Interviewer: How does an antibody grip a surface where greasy side chains and exposed backbone lie among charged groups? That is the problem at this site on a glutaredoxin family protein from Marinagarivorans.

The target is: MIHQWRLYGTLGCHLCKQAQAIIENLRQSFDIQLELFDIACDAQTVAKFGERIPVLENKSNQQMLDWPFDLERLSDWLDPPQVPENKNNVEI

The starting Fv is: VH: EVQLVESGGGLVQPGGSLRLSCAASGFTSSFPGITWVRQAPGKGLEWIGYIYLYTGYTYYASWAKSRSTISRDTSKNTVYLQMGSLRAEDMAVYYCARQAQDNVSNMDAWGQGTTVTVSS VL: AIRMTQSPSSFSASTGDRVTITCQASESDEFDLSWYQQKPGKAPKLLIYYVDTLQSGVPSRFSGSGSGTDFTLTISSLQPEDFATYYCAQLSDDEDPELVFGGGTKVEIK

The two are predicted to dock like this:
Amino acid sequence: MIHQWRLYGTLGCHLCKQAQAIIENLRQSFDIQLELFDIACDAQTVAKFGERIPVLENKSNQQMLDWPFDLERLSDWLDPPQVPENKNNVEI
Amino acid sequence: EVQLVESGGGLVQPGGSLRLSCAASGFTSSFPGITWVRQAPGKGLEWIGYIYLYTGYTYYASWAKSRSTISRDTSKNTVYLQMGSLRAEDMAVYYCARQAQDNVSNMDAWGQGTTVTVSS
Amino acid sequence: AIRMTQSPSSFSASTGDRVTITCQASESDEFDLSWYQQKPGKAPKLLIYYVDTLQSGVPSRFSGSGSGTDFTLTISSLQPEDFATYYCAQLSDDEDPELVFGGGTKVEIK
Repeated sequence: MIHQWRLYGTLGCHLCKQAQAIIENLRQSFDIQLELFDIACDAQTVAKFGERIPVLENKSNQQMLDWPFDLERLSDWLDPPQVPENKNNVEI
Repeated sequence: EVQLVESGGGLVQPGGSLRLSCAASGFTSSFPGITWVRQAPGKGLEWIGYIYLYTGYTYYASWAKSRSTISRDTSKNTVYLQMGSLRAEDMAVYYCARQAQDNVSNMDAWGQGTTVTVSS
Repeated sequence: AIRMTQSPSSFSASTGDRVTITCQASESDEFDLSWYQQKPGKAPKLLIYYVDTLQSGVPSRFSGSGSGTDFTLTISSLQPEDFATYYCAQLSDDEDPELVFGGGTKVEIK
């Protein structure tokens, strides 16, 4: 499965670098196409995300994930294959 | 086509100052900002600082902060580098470069550079 | 701040050779590494960003790799136009952003 994600961030954003590192580790095991978006490109994007970055968007369903997040949080996005198996039999 | 042209180089005296211009033209899409980089004769590349074009916010290398100012003139598509207290080690070719939308380390268009010579 | 150590500082190679240039960062928390080519008298040109992503218009003989603190630029079959100096660059993610270049590697064709 190819996951299409966008990471909203900017220059000098330490947390954005941490987010990139987590996602890069996942790309060793999952097909993730990550689009990096520098919010400094326009005022509307700065207004929406400026105090929230890094923000990750799943482009397939337009869900947003605000920092903080880690491998566990991102695994729920990828394919909740680690959801308790006897709960809802979720398959992604 | 995107073009960046530096100007304002020349001969300066020790203790003097410089004011360099980076004129940008041919933009077809927005981009976050402009970086200044210098290169002393026979040496490597040295980052000076960065300016966001939309907001005017700036970041500087630690060595440059106390004597450098990067600014913009929004009416002219021009970015400036001012540097005071010049020394012999400031002799260099000074480049401006644009950041791609991704990251400051992705400088995908560069000017030809302008040369600053510091006499002694 | 991050220090970037580039090696070798220079070397000679023949057309068609596989060329490898290394860059070592003083800290391992950065994945945002870029490679630049600079020919004599010219401005630098971006080759690779995010460790291994090829910039548009750059020939496929160039590739990047690396993890942790160790990063590599490879030219799979050296061409005469590849005579140049190569620089790695990385953004420091300390309190203030700072772009740090390696010392450069000069590739001479013989």

Designer: It must cover the nonpolar parts without stranding the polar ones. The structures and binding changes here all come from a computer model's assessment of predicted interfaces, not from measurement. Numbering is sequential along each chain; antibody residues are marked VH or VL, and the others are the target's. Each step modifies the parent, the best design so far.

Interviewer: What does VL Asp93Ser/Pro97Phe do?

Designer: In CDR-L3, VL Asp93 lies against Lys17, and VL Pro97 against Leu11 and Gly12. The variant ranks worse and is dropped. It has no reliable pose, but losing an acid beside a lysine or replacing a compact, rigid proline could be responsible.

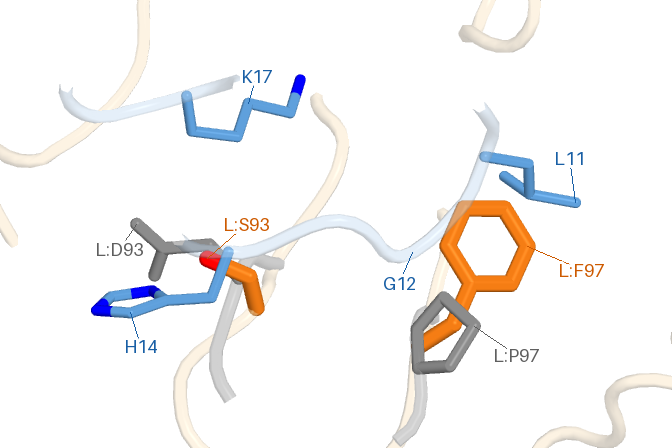
VL Asp93Ser/Pro97Phe on the parent's pose near Leu11, Gly12 and Lys17, with old side chains gray, new ones orange and target residues blue. Throughout, dashed lines are the polar contacts of just the one model drawn; some don't hold up in repeat predictions, and the text doesn't count them.

Interviewer: And VH Gly33Val with VL Glu95Gly?

Designer: Neither original residue, in CDR-H1 and CDR-L3 respectively, touches the target consistently. The pair is predicted to bind better and becomes the parent. VH Val33 grazes Leu11 and VL Gly95 grazes Gly12, while the pose shifts, bringing VH Tyr52 and VH Thr55 against Cys41. That repositioning may matter more than either light touch.

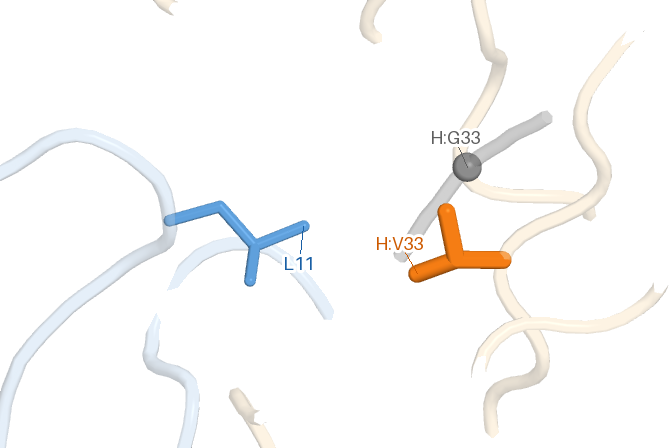
VH Gly33Val beside Leu11.

Interviewer: What about VH Tyr50Glu?

Designer: This CDR-H2 tyrosine rests on Leu11. The replacement is predicted to destabilize the complex severely, so the tyrosine stays. No dependable pose emerges, but a carboxylate is probably a poor cover for an exposed leucine.

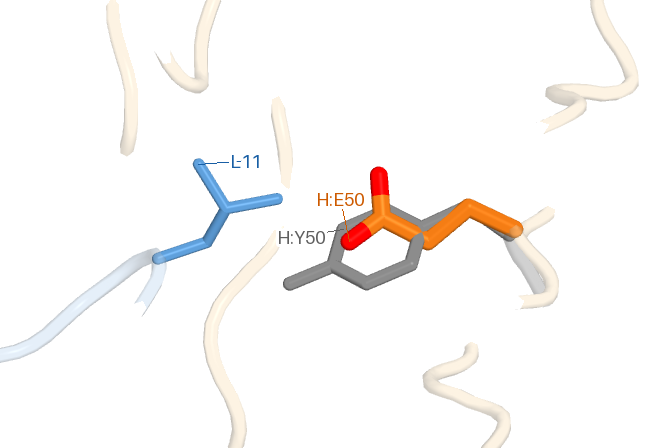
VH Tyr50Glu on the parent's pose, beside Leu11.

Interviewer: How does VL Phe31Tyr fare?

Designer: The CDR-L1 phenylalanine lies along a helix, on Gln20, Ala21 and Glu24. The variant ranks about the same and is not kept. Tyrosine still covers Ala21 and Glu24, so its hydroxyl seems to add little.

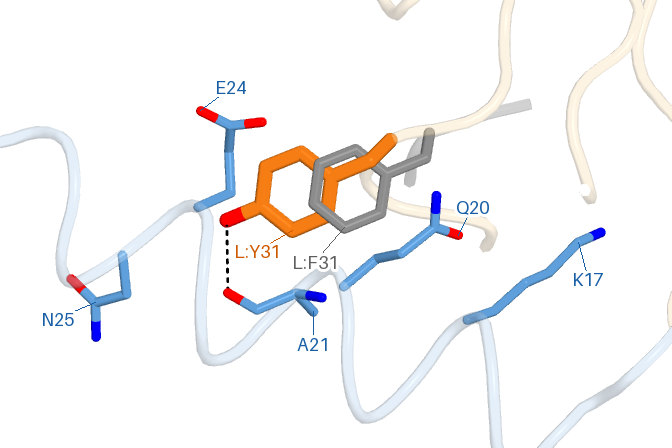
VL Phe31Tyr near Gln20, Ala21 and Glu24.

Interviewer: And VL Ser92Gln?

Designer: This CDR-L3 serine only brushes Gly12. Predicted binding is essentially unchanged, and the parent stands. Glutamine finds no steady partner, suggesting a peripheral position.

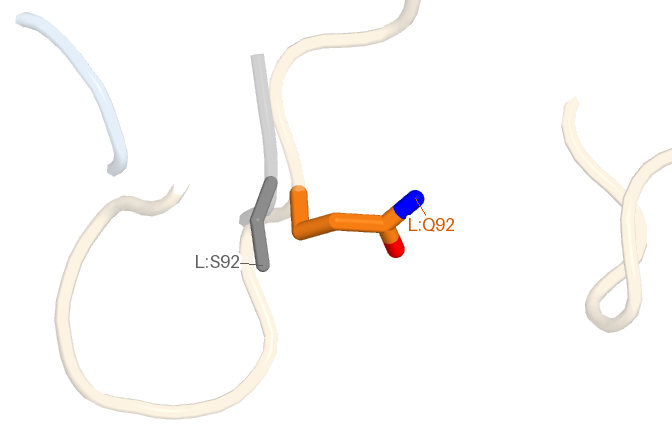
VL Ser92Gln, with no target residue near enough to draw.

Interviewer: What happens with VH Phe31Leu?

Designer: The CDR-H1 ring sits against Cys41. Leucine makes a far poorer predicted binder and is discarded. With no trustworthy pose, I can only infer that being hydrophobic is insufficient and a broad aromatic face helps.

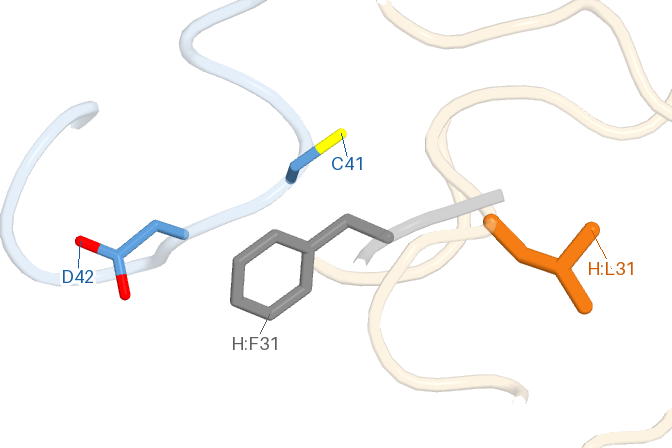
VH Phe31Leu near Cys41 and Asp42.

Interviewer: How about VH Gln99Lys/Gln101Met/Asp102Gln/Asn103Phe, in CDR-H3?

Designer: In this parent, neither glutamine has a steady contact. VH Asp102 meets Leu36, and VH Asn103 skims Leu7, Gly9, Leu11, Leu36 and Asp38. The set is predicted to stabilize the complex and is carried forward. VH Phe103 now nestles against Leu7, Gly9, Thr10, Cys16, Leu36, Phe37 and Asp38. VH Met101 reaches Phe37, VH Gln102 stays on Leu36, and VH Lys99 grazes Leu11. Better burial of the largely nonpolar strands is a plausible reason, though the credit belongs to the group.

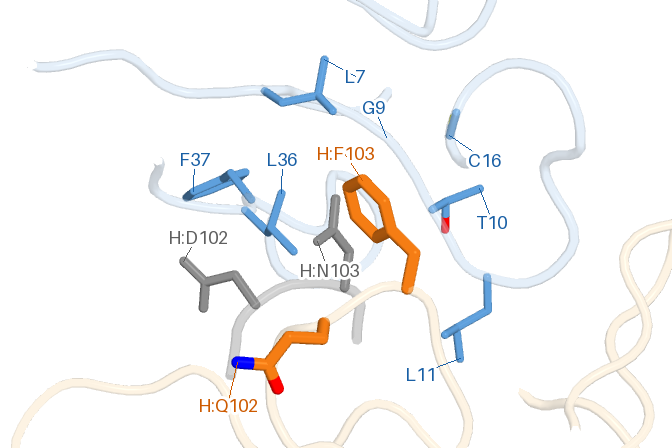
VH Asn103Phe/Asp102Gln near Leu7, Gly9, Leu36 and Phe37, with the old binder overlaid on the new pose.

Interviewer: What does VH Tyr52Trp give?

Designer: This CDR-H2 tyrosine hydrogen-bonds to Asp38 and lies against Ala40 and Cys41. The variant ranks far worse and is set aside. Its pose is uncertain, but the bulkier indole probably cannot reproduce the placement of tyrosine's ring and hydroxyl.

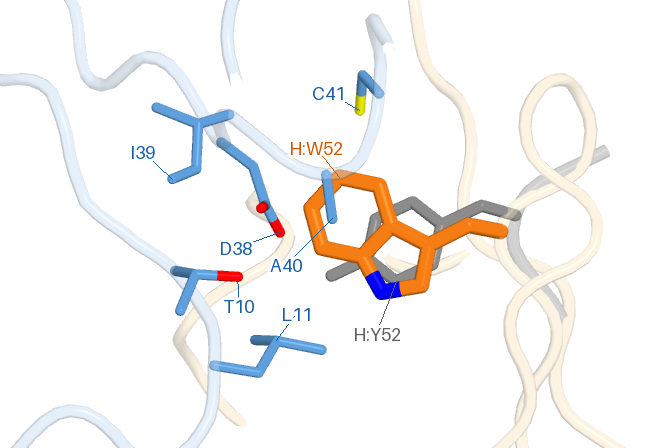
VH Tyr52Trp on the parent's pose, near Asp38, Ala40 and Cys41.

Interviewer: And VH Phe31Trp?

Designer: The phenylalanine still contacts Cys41. Tryptophan is predicted to bind better and joins the parent. It keeps Cys41 and also reaches Phe37. Together with the leucine result, this suggests that the position rewards aromatic area.

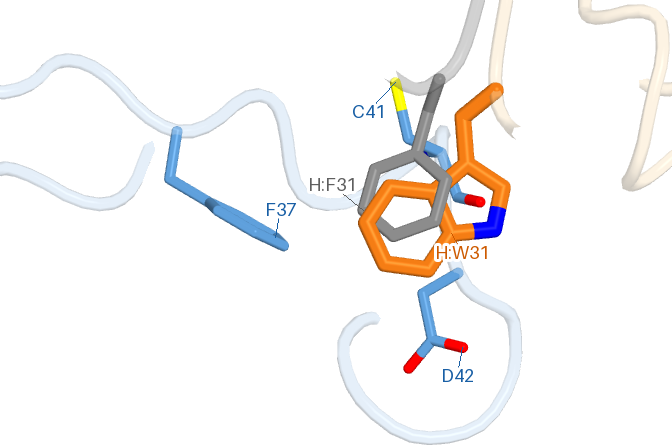
VH Phe31Trp near Phe37, Cys41 and Asp42.

Interviewer: What does VL Phe31Tyr do in this parent?

Designer: The starting contacts are again Gln20, Ala21 and Glu24. The ranking hardly moves, so phenylalanine remains. Tyrosine now lies on His14, Lys17, Gln18 and Ala21, so this helix apparently accepts a ring in more than one place.

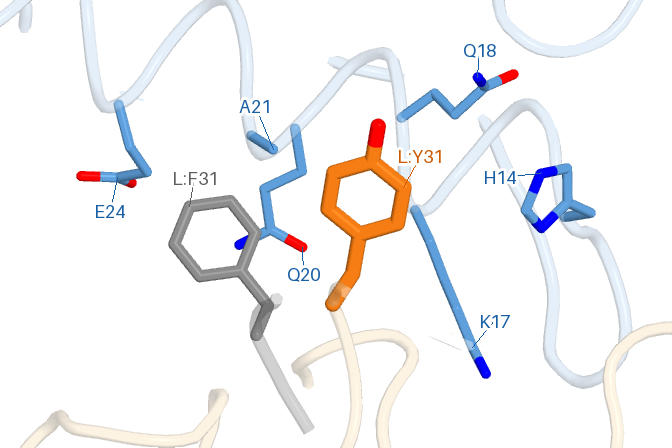
VL Phe31Tyr near His14, Lys17, Gln18 and Ala21.

Interviewer: What about VH Phe103Ala with VL Phe31His?

Designer: The VH ring covers the strands around Gly9 and Leu36, and the VL ring covers the helix around Ala21. The pair is predicted to bind far worse and is rejected. Histidine retains Ala21 and Glu24, whereas alanine scarcely reaches Leu36. The vacated space on the strands is the likelier cause, though neither replacement is tested alone.

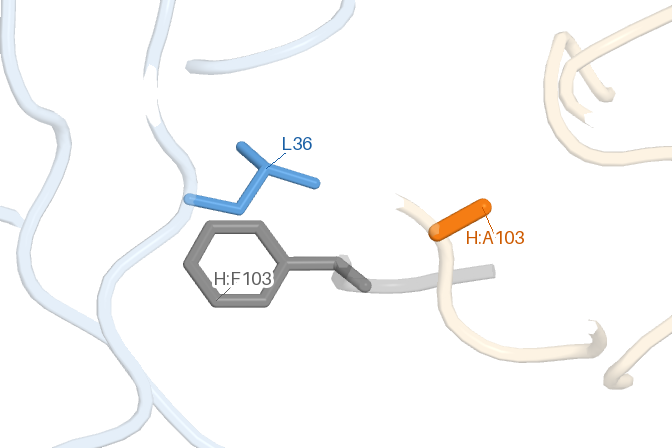
VH Phe103Ala beside Leu36, with the old binder overlaid on the new pose.

Interviewer: And VH Ala100Gly?

Designer: This CDR-H3 alanine has no consistent target contact. The variant is a far better predicted binder and becomes the parent. Glycine makes no steady contact either, but VH Trp31 gains a backbone hydrogen bond with Cys41, and VH Tyr52 gains a hydrogen bond to Thr10 and contact with Leu11. VH Thr55 and VH Tyr57 lose contacts around Ala40. Removing the methyl, or freeing the backbone, may let the loops settle more closely.

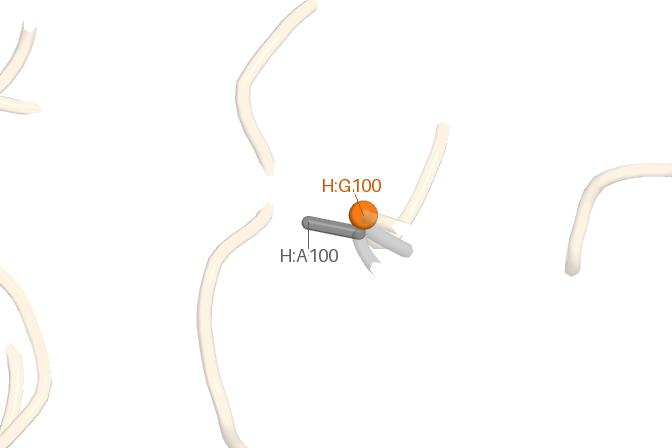
VH Ala100Gly, with the old binder overlaid on the new pose and no target residue near enough to draw.

Interviewer: How does VH Tyr52Trp/Lys99Asn/Phe103Met with VL Tyr50Phe fare?

Designer: VH Tyr52 hydrogen-bonds to Thr10 and Asp38, VH Lys99 brushes Leu11 and Asp38, and VH Phe103 covers the strands. VL Tyr50, in CDR-L2, hydrogen-bonds to Gln20 and Glu24. The combination ranks far worse and is abandoned, with no credible pose. VH Tyr52Trp was already very costly alone, so the others cannot be judged individually.

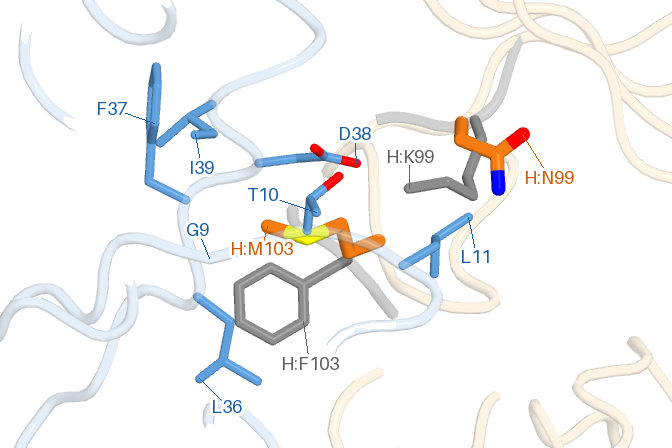
VH Phe103Met/Lys99Asn on the parent's pose, near Leu11, Leu36, Phe37 and Asp38.

Interviewer: What about VH Gln102Tyr?

Designer: The glutamine lies against Glu35 and Leu36 and hydrogen-bonds to the Leu36 backbone. Tyrosine is predicted to destabilize the complex, so glutamine stays. The ring touches Leu36 and Phe37, but that hydrogen bond disappears, as do those from VH Trp31 to Cys41 and VH Tyr52 to Thr10. The added bulk seems to disturb the wider fit.

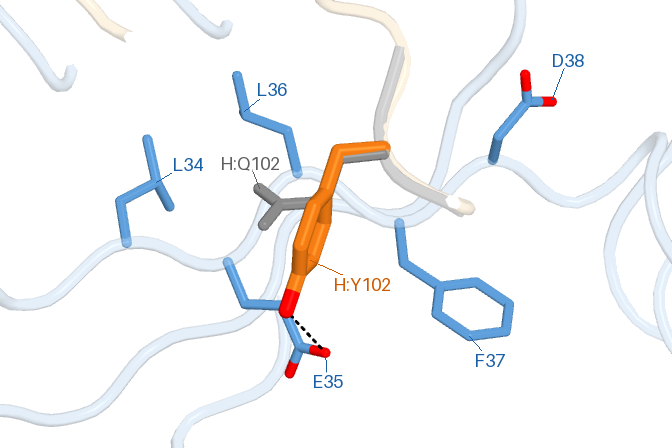
VH Gln102Tyr near Glu35, Leu36 and Phe37.

Interviewer: And VH Ser30Arg/Tyr52Leu with VL Phe31Val/Gly95Gln?

Designer: VH Ser30 skims Cys41 and Asp42, and VH Tyr52 bridges Thr10 and Asp38. VL Phe31 rests on the helix, and VL Gly95 grazes Gly12. This is a far poorer predicted binder, and the parent is retained. No convincing pose emerges. Losing the tyrosine is a reasonable suspect, but any of them could contribute.

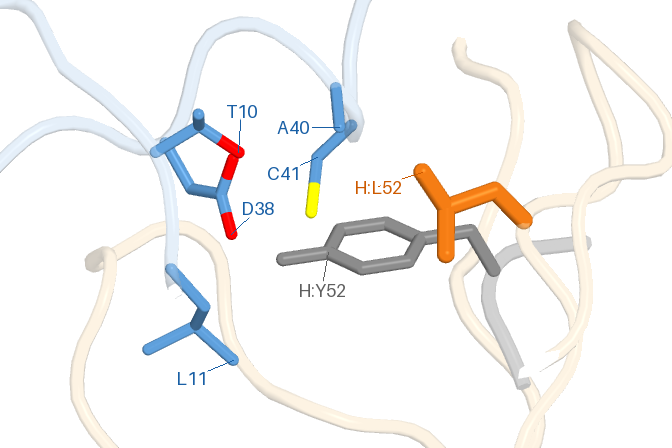
VH Tyr52Leu near Thr10, Leu11, Asp38 and Cys41.

Interviewer: What does VH Tyr52Lys do?

Designer: Besides bonding to Thr10 and Asp38, the tyrosine contacts Leu11, Ala40 and Cys41. Lysine is predicted to bind far worse and is not adopted. It hydrogen-bonds to Thr10 and the Leu11 backbone but leaves Asp38, Ala40 and Cys41. VH Lys99 gains a salt bridge to Asp38, which evidently does not compensate. The site seems to need tyrosine's particular shape and hydroxyl.

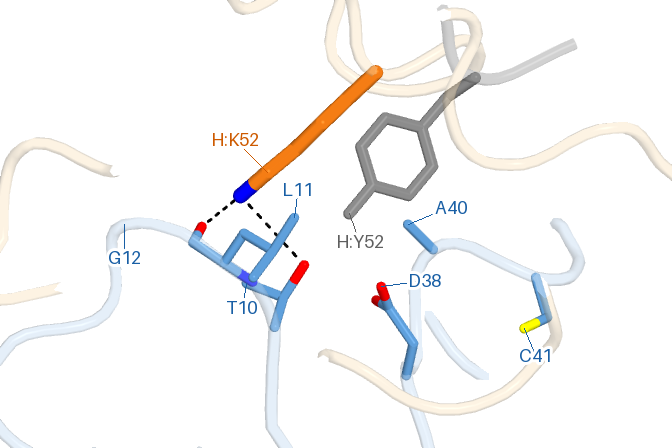
VH Tyr52Lys near Thr10, Leu11, Asp38 and Cys41.

Interviewer: Which design is best overall?

Designer: The one carrying VH Phe31Trp/Gly33Val/Gln99Lys/Ala100Gly/Gln101Met/Asp102Gln/Asn103Phe and VL Glu95Gly. It is predicted to bind far better than the starting Fv, with a confidently modelled interface.

Its sequence is: VH: EVQLVESGGGLVQPGGSLRLSCAASGFTSSWPVITWVRQAPGKGLEWIGYIYLYTGYTYYASWAKSRSTISRDTSKNTVYLQMGSLRAEDMAVYYCARKGMQFVSNMDAWGQGTTVTVSS VL: AIRMTQSPSSFSASTGDRVTITCQASESDEFDLSWYQQKPGKAPKLLIYYVDTLQSGVPSRFSGSGSGTDFTLTISSLQPEDFATYYCAQLSDDGDPELVFGGGTKVEIK

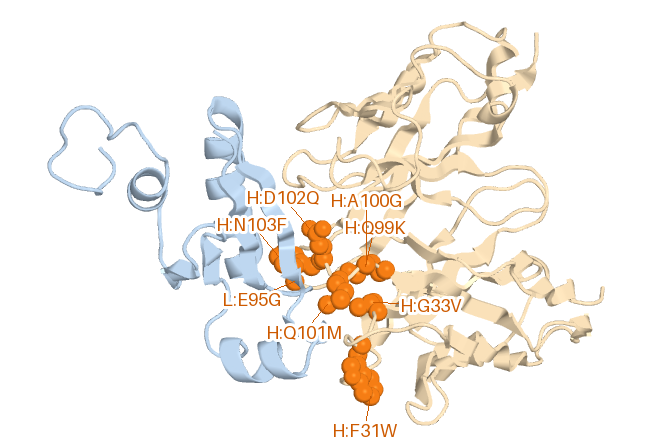
The whole final complex, with the target pale blue, the binder pale orange and side chains that differ from the start as orange spheres.

Interviewer: So what does this target want from a binder?

Designer: The predictions favor aromatics on its nonpolar patches: VH Tyr50 on Leu11, VH Phe103 across the strands, and a large ring at VH position 31 beside Cys41. They favor tyrosine at VH position 52, linking Thr10 and Asp38, and glycine at VH position 100. Exposed backbone finds partners, with VH Met101 bonding to Asp38, and VH Gln102 and VH Phe103 to Leu36.

On the helix, VL position 31 accepts phenylalanine or tyrosine. VL Tyr50 bonds to Gln20 and Glu24, and VL Asp29 and VL Glu30 pair with Lys17, though none of these is tested alone. The predictions argue against an acid at VH position 50, an aromatic at VH position 102, shrinking the rings at VH positions 31 and probably 103, or replacing VH Tyr52.